A helical minibinder against a LuxR-type regulator

A patch of protein surface built from short stretches of helix poses a problem of fit. On the LuxR C-terminal-related transcriptional regulator of the Rhizobium/Agrobacterium group, the site considered here presented a phenylalanine ring among small and aliphatic side chains, with amides and positive charges nearby. A binder had to cover the nonpolar surface while accommodating these polar neighbors. None of the binders described was made or assayed; all structures and binding effects were computed.

Target sequence: MSLKILQIRPKSSGELEEMEPAPTDMSSMSVANELATLTKREKDVLRLIVQGRSAKEAAVDLAVSKRTIEVHRYNAMKKLRAKNTAQIAFRYASQLLASN

Starting binder, 87 residues: SPAEERLLALIRISAKYLARQLEKNGFPAAGARVRRLARRVIEDPGFSPEQRARFLDAMLALGLSVLEGKFDGVDEALDVVERAVNQ

Backbone model:
């Protein structure tokens, strides 16, 4: 992939105007299908973690132990075949935040 | 509004992870630029939701590219983004 899919509109009044065409429905459906494999708690945990909450903070927010958070995160990452939280942020965060 | 708060959160998240990826992969100046641009886009009330959405799309596209190990053209993409936010 090159950066050619990233288009910023030419300035006219200081706004960003070069945009790629909207992502295809197939790309958005793929993310939705992948997220559908997660339980509600797994999604809740990823949503908090990607926003920068620590496992301890997420545990307080969800009223569970820190170990339970870590188990949910591990299971969610395994289901998504994600290697790190950055992948969650770039691929899934938009739909994770929209679903709450 | 809830939609605007979600958009700002996504910008914050994407910029944080993109900057981290750039910094750990040997592009600390690009990472610092990402952090500065994102801060301005978030904090300056003069940006419309449409402008912020376009900035987010740029961060996500760059993020996916750098996760694949593709760092060529990052500085050029950031030049375009920065020119757009600075007018």
């Amino acid at each position: 992939m090159s950066l050619k899919i990233l288009q910023i509109r030419p300035k006219s009044s200081g706004e960003l105007e070069e945009m790629e065409p909207a992502p295809t429905d197939m790309s958005s459906m793929s993310v939705a299908n992948e997220l559908a494999t997660l339980t509600k708690r797994e999604k809740d945990v990823l949503r908090l973690i990607v926003q920068g909450r620590s496992a301890k903070e997420a545990a307080v927010d969800l009223a569970v132990s820190k170990r339970t958070i870590e188990v949910h995160r591990y299971n969610a990452m395994k289901k998504l075949r994600a290697k790190n939280t950055a992948q969650i942020a770039f691929r899934y965060a938009s739909q994770l935040l929209a679903s709450n | 509004s809830p939609a605007e708060e979600r958009l700002l959160a996504l910008i914050r998240i994407s910029a944080k992870y993109l900057a981290r990826q750039l910094e750990k992969n040997g592009f600390p100046a690009a990472g610092a630029r990402v952090r500065r641009l994102a801060r301005r886009v978030i904090e300056d009330p003069g940006f419309s939701p449409e402008q912020r959405a376009r900035f987010l799309d740029a961060m996500l596209a760059l993020g996916l590219s750098v996760l694949e190990g593709k760092f060529d053209g990052v500085d050029e993409a950031l030049d375009v983004v920065e020119r757009a936010v600075n007018q």

In the starting model, binder helix 1 ran from target L97 and A98 to target A86, while helix 3 gathered leucines around target F90. Helices 3 and 4 also met the target's N-terminal segment. Each candidate was made from the template, meaning the best design up to that point, and compared with it. All mutations were in the binder, and residues of the other chain are marked "target".

1. The first candidate carried D57->F + A77->L. D57 in helix 3 had grazed target L6, and A77 in helix 4 had rested on target L3. With these mutations, the predicted association deteriorated sharply. The binder shifted, F57 only brushed target M19, and L77 found no lasting partner, so the added nonpolar bulk apparently bought no useful packing.

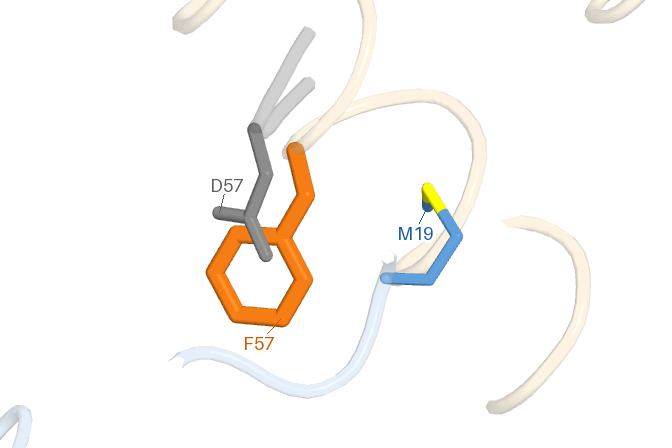
D57->F with target M19, showing the old side chain in gray, the new one in orange and the target in blue. These views use one predicted model apiece and draw its polar contacts as dashes; only those that persist from model to model count as bonds in the text.

2. L10->A + G73->V altered a helix 1 leucine seated on target A93, S94 and L97, and a loop glycine that skimmed target L3. The pair was a major setback for modelled binding. No reliable bound arrangement emerged. Shortening the leucine plausibly removed important packing, although valine may also have strained the loop.

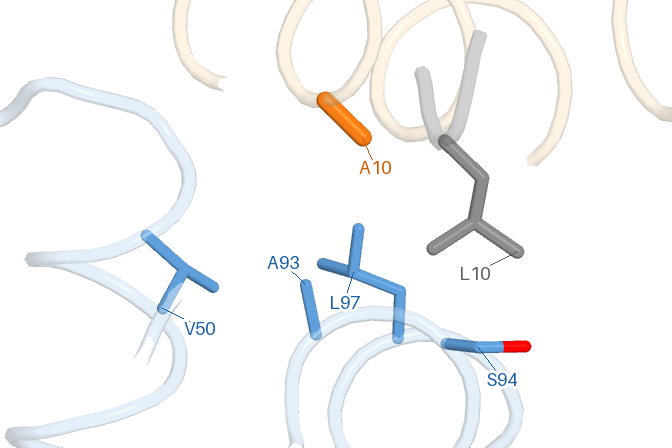
L10->A with target V50, A93, S94 and L97.

3. In Y17->D + V80->A, the helix 1 tyrosine had covered target T85, A86, A89 and F90, whereas V80 in helix 4 had no persistent contact. Relative to the template, this candidate was predicted to bind far worse. It could not be placed with confidence, perhaps because a carboxylate is costly to strip of water against a largely nonpolar patch.

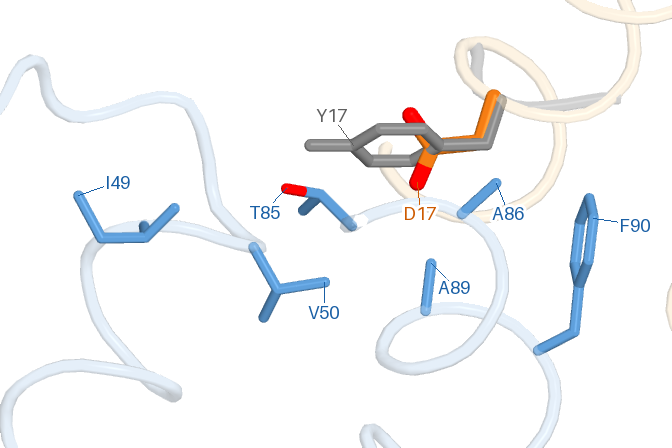
Y17->D with target T85, A86, A89 and F90.

4. K16->N + R54->S replaced two basic residues: K16 in helix 1, at the edge of target G52, and R54 in helix 3, which had no regular target partner. Computed engagement of the target was greatly reduced. The complex became ill defined, a result that the sparse original contacts did not explain.

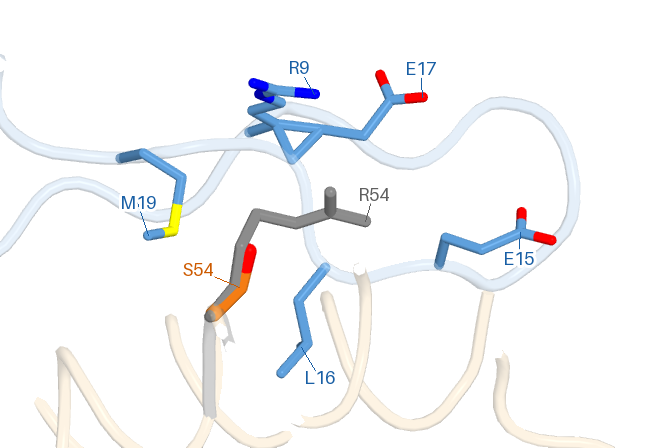
R54->S with target R9, E15, L16, E17 and M19.

5. The next candidate combined A9->Q + L18->Y + L62->Y + V85->T. In helix 1, A9 had grazed target L97 and L18 had lain against target F90; L62 in helix 3 had met target L3, and V85 in helix 4 had no stable contact. Predicted affinity was severely compromised, and no convincing binding mode remained. Tyrosine may have crowded the space beside target F90, but the individual effects could not be separated.

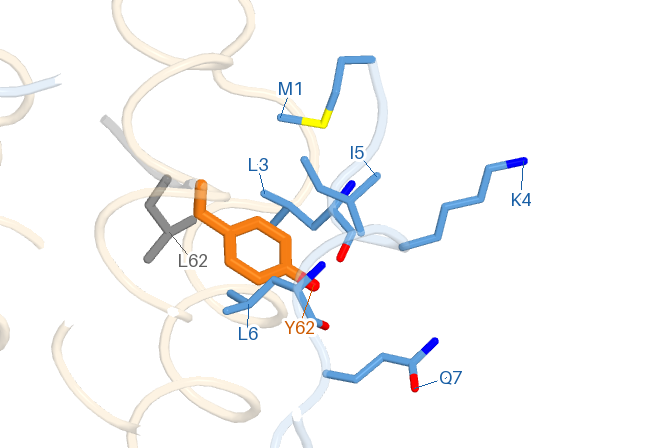
L62->Y with target M1, L3, K4, I5, L6 and Q7.

6. K16->V + L60->M changed the lysine near target G52 and a helix 3 leucine lying on target F90. With both in place, the modelled association seemed to hold, and the template was retained. In a shifted complex, M60 still covered the ring, V16 had no lasting contact, and binder A84 reached target I8. Flexible, nonpolar methionine was apparently an adequate substitute for leucine here.

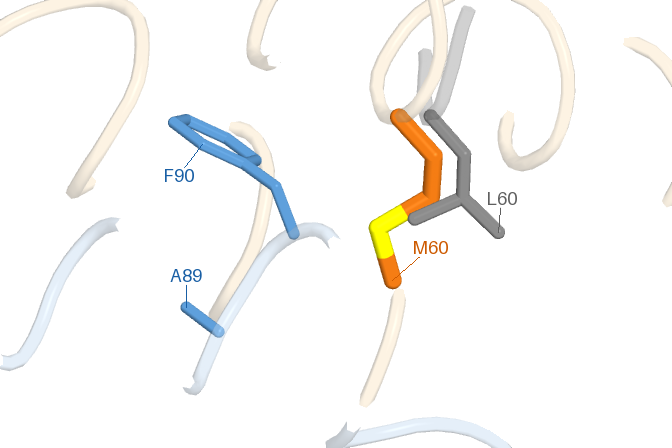
L60->M with target A89 and F90.

7. L10->S + L64->M involved the leucine on target A93, S94 and L97 and another helix 3 neighbor of target F90. The combination was a setback for predicted binding. The binder moved, and although M64 stayed on the ring, S10 only skimmed target S94 and L97. As in candidate 2, a small side chain at position 10 probably left too much surface uncovered.

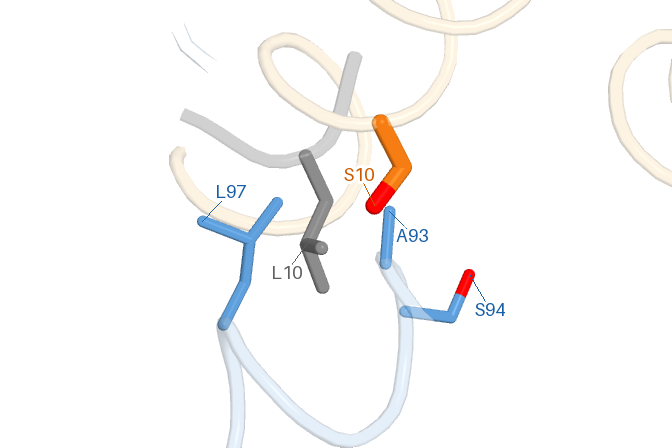
L10->S with target A93, S94 and L97.

8. R54->W + M59->A fell within helix 3, where R54 had lacked a regular target partner and M59 had lightly touched target F90. This candidate was expected to bind about as well as the template and was not adopted. The binder repositioned, W54 brushed target L3, I5 and L6, and A59 made no lasting contact. The exchange of such marginal contacts seemed to matter little.

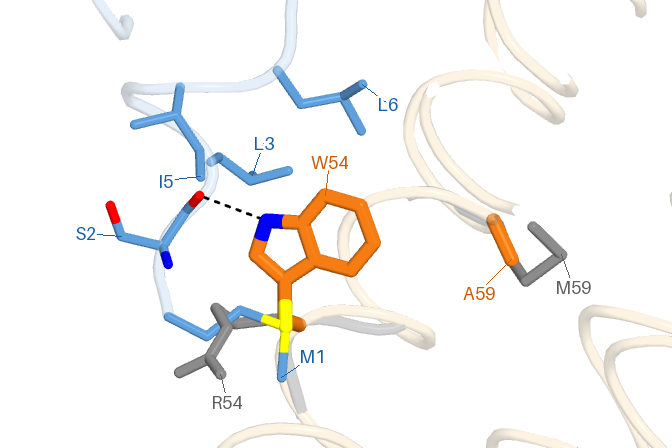
R54->W + M59->A with target M1, S2, L3, I5 and L6.

9. A58->F + L67->Y placed two aromatic rings on helix 3. A58 had made no consistent contact, while L67 had fitted against target A86, Q87 and F90. Modelled engagement fell far below that of the template, with no dependable placement of the binder. Tyrosine may have been too large for position 67, or phenylalanine may have disturbed the binder's own packing.

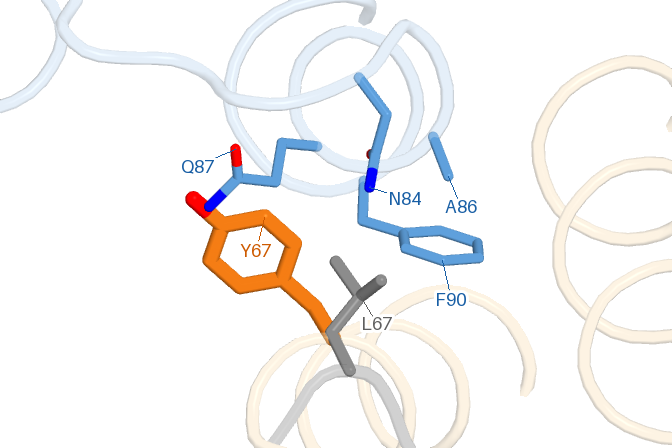
L67->Y with target N84, A86, Q87 and F90.

10. Y17->P + L62->Y + G63->D + E68->R joined a change in helix 1 to three in helix 3. Y17 had covered target T85, A86, A89 and F90, L62 had met target L3, G63 had grazed target F90, and E68 had no fixed target partner. Computed affinity suffered heavily, and no well-defined complex formed. Proline, which lacks a backbone amide hydrogen, could have disrupted helix 1, and aspartate beside the target's ring was another likely liability.

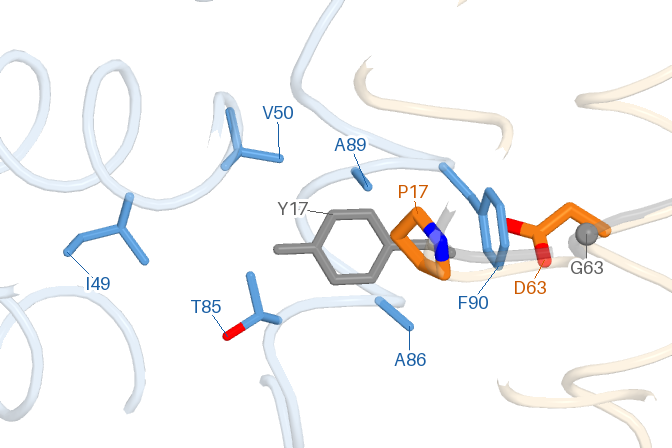
Y17->P + G63->D with target I49, V50, T85, A86, A89 and F90.

11. K16->N + R54->Y again changed the lysine bordering target G52 and the unengaged arginine of helix 3. With this pair, the predicted association weakened drastically, leaving the binder's position uncertain. Suspicion fell on the asparagine shared with candidate 4, since valine had been tolerated at position 16. Asparagine is a poor helix former, but it was never tried alone.

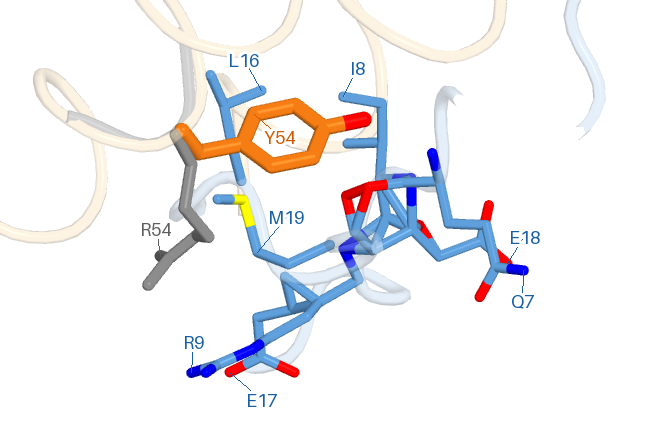
R54->Y with target Q7, I8, R9 and L16 through M19.

12. In R6->E + A9->E + Y17->R + L62->F, R6 of helix 1 had lain along target L97 and A98, with A9 just reaching target L97. Y17 had occupied the patch around target A86 and F90, and L62 had met target L3. The set was a severe setback for computed binding and gave no credible complex. New charges along the contact face of helix 1 probably suited the nonpolar surface poorly.

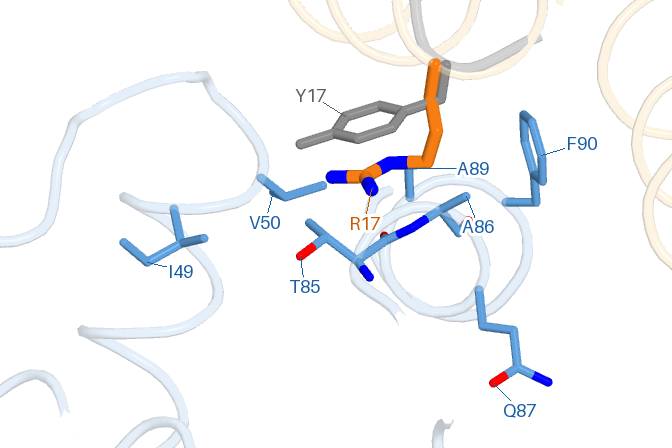
Y17->R with target T85, A86, Q87, A89 and F90.

13. L18->M + L64->F replaced leucines that had approached target F90 from helices 1 and 3. Relative to the template, the candidate was predicted to bind worse. Both new residues kept that contact as the binder shifted, F64 also reached target R91, and binder Y17 formed a hydrogen bond to the backbone of target I49. These added contacts did not account for the decline.

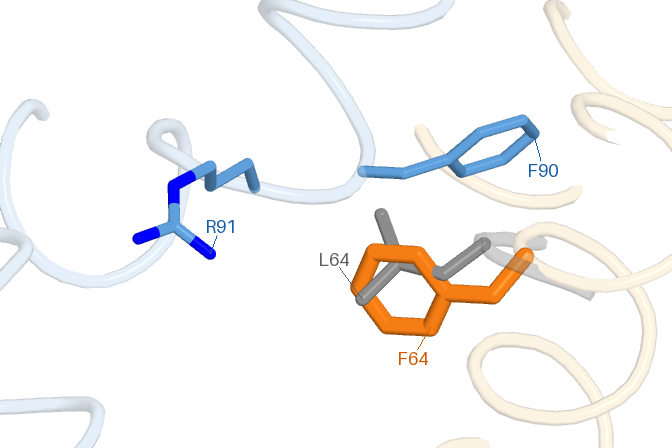
L64->F with target F90 and R91.

14. K16->R + L67->V kept the charge near target G52 and shortened the side chain that had lain on target A86, Q87 and F90. Predicted engagement improved, and this candidate became the template. In the adjusted complex, R16 brushed target V50, Q51 and G52, and V67 held target A86 and F90. Binder Y17 gained a hydrogen bond to the backbone of target I49, while binder I13 left target A89. Valine may have allowed better seating, though arginine could equally have contributed.

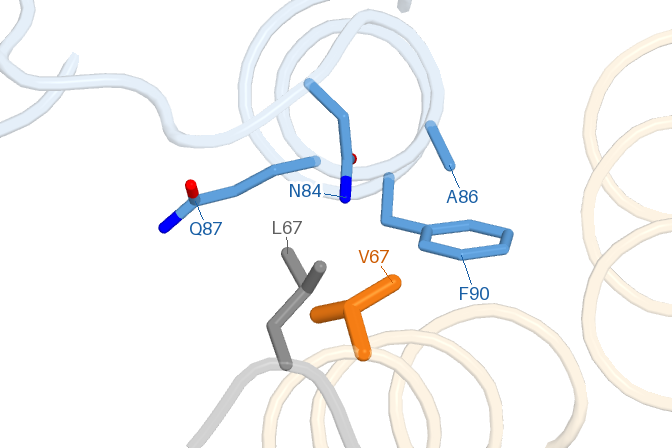
L67->V with target N84, A86, Q87 and F90.

15. A9->L + V81->I enlarged the alanine that had just reached target L97 and a helix 4 valine without a stable target contact. Modelled affinity improved, and both mutations were carried forward. L9 now rested against target L97, and a shift brought binder L64 onto target R91. The new leucine pairing offered the simplest explanation, although I81, still unengaged, might have helped within the binder.

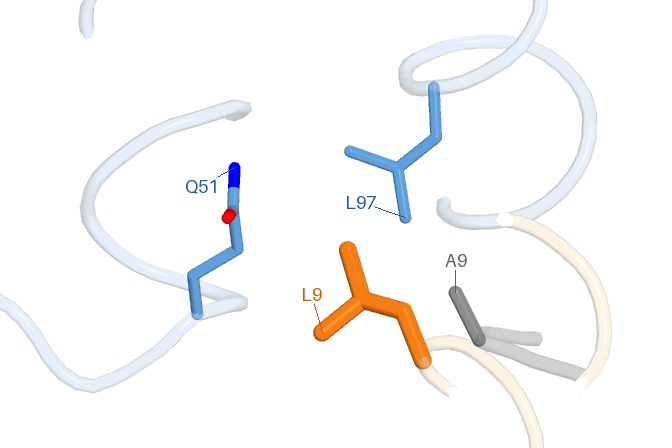
A9->L with target Q51 and L97.

16. The following candidate carried L10->T + Y17->T + R54->I + L60->M. L10 had covered target A93, S94 and L97; Y17 had hydrogen-bonded to target I49 and spanned target V50, T85, A86, A89 and F90. L60 had lain on target F90, and R54 had been unengaged. The predicted association deteriorated. As the binder moved, T10 kept only target S94, and T17 kept target A86, A89 and F90 without the hydrogen bond. M60 scarcely met the ring, I54 found no partner, and binder L64 left target R91. Lost packing at position 10 was again a likely contributor.

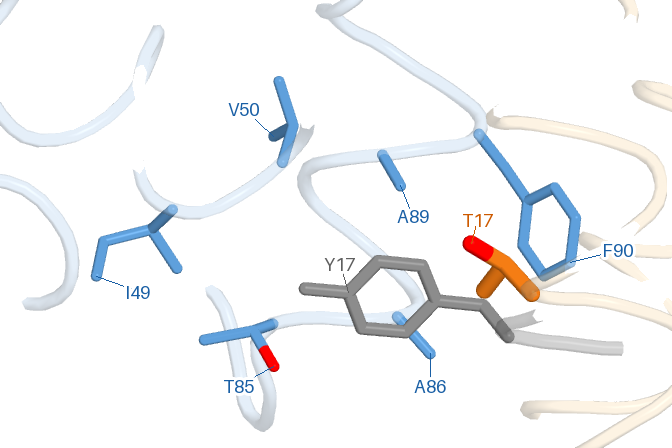
Y17->T with target I49, V50, T85, A86, A89 and F90.

17. S14->A + Y17->A + L60->N + E68->D changed the same broadly engaged tyrosine, a helix 1 serine grazing target F90, the leucine on that ring, and a glutamate without a target partner. The set was an improvement for computed binding and became the template. In the shifted complex, D68 formed a salt bridge with target K83, A17 sat on target A86 and F90, N60 lay against the ring, and A14 still grazed it. Binder I13 regained target A89 and binder V67 reached target K83, while binder L64 lost target R91. The ion pair and reseating plausibly outweighed whatever the tyrosine had supplied.

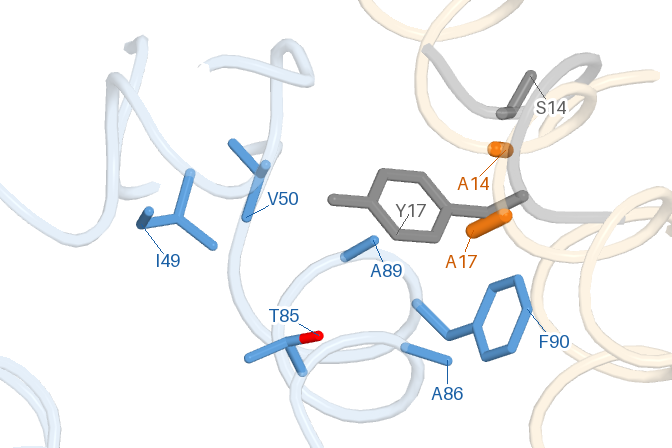
Y17->A + S14->A with target I49, V50, T85, A86, A89 and F90.

18. I13->L + N60->Y altered the helix 1 isoleucine on target V50, Q51 and A89 and the asparagine on target F90. Relative to the template, this candidate was expected to bind far worse. L13 kept target V50 and Q51 but lost target A89, and Y60 extended across target F90 and S94. The displaced binder brought its A84 onto target I8, but its L9 left target L97 and its V67 left target K83. The large ring, the altered branching or both may have unseated it.

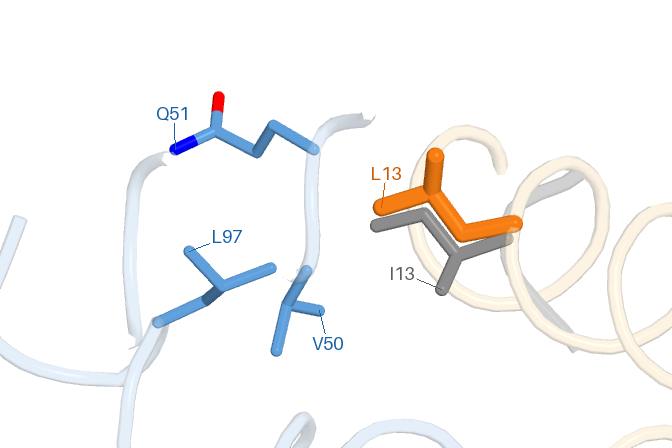
I13->L with target V50, Q51 and L97.

The best design overall was candidate 17, which differed from the start by A9->L + S14->A + K16->R + Y17->A + L60->N + L67->V + E68->D + V81->I. It was predicted to bind far better than the starting binder, through a confidently modelled interface.

Final sequence: SPAEERLLLLIRIAARALARQLEKNGFPAAGARVRRLARRVIEDPGFSPEQRARFLDAMNALGLSVVDGKFDGVDEALDVIERAVNQ

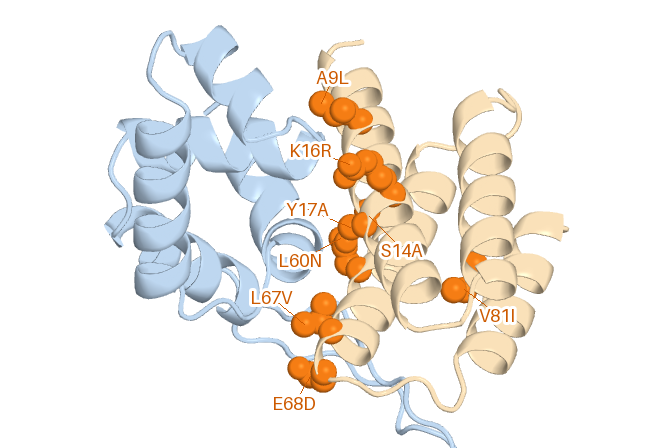
The whole final complex, with the target in pale blue, the binder in pale orange and the side chains that differ from the start as orange spheres.

The predictions favored an aliphatic ridge on binder helix 1: leucines at positions 9 and 10 against target L97, flanked by R6, and isoleucine at 13 against target V50, Q51 and A89. Target F90 was best surrounded by small or medium side chains, namely binder A17, L18, N60, L64 and V67, with binder Q21 on the adjacent target A86. At the rim, the favored design paired aspartate at 68 with target K83. It needed neither the broad contacts of tyrosine at 17 nor packing against the target's N-terminal segment.

The predictions disfavored candidates with small or polar residues at 10, asparagine at 16, a charge or proline at 17, or new aromatic rings at 18, 60, 62, 64 or 67. Because every mutation came with others, these preferences remained inferences. Taken together, they suggested that fit around the target's phenylalanine mattered more than side-chain bulk.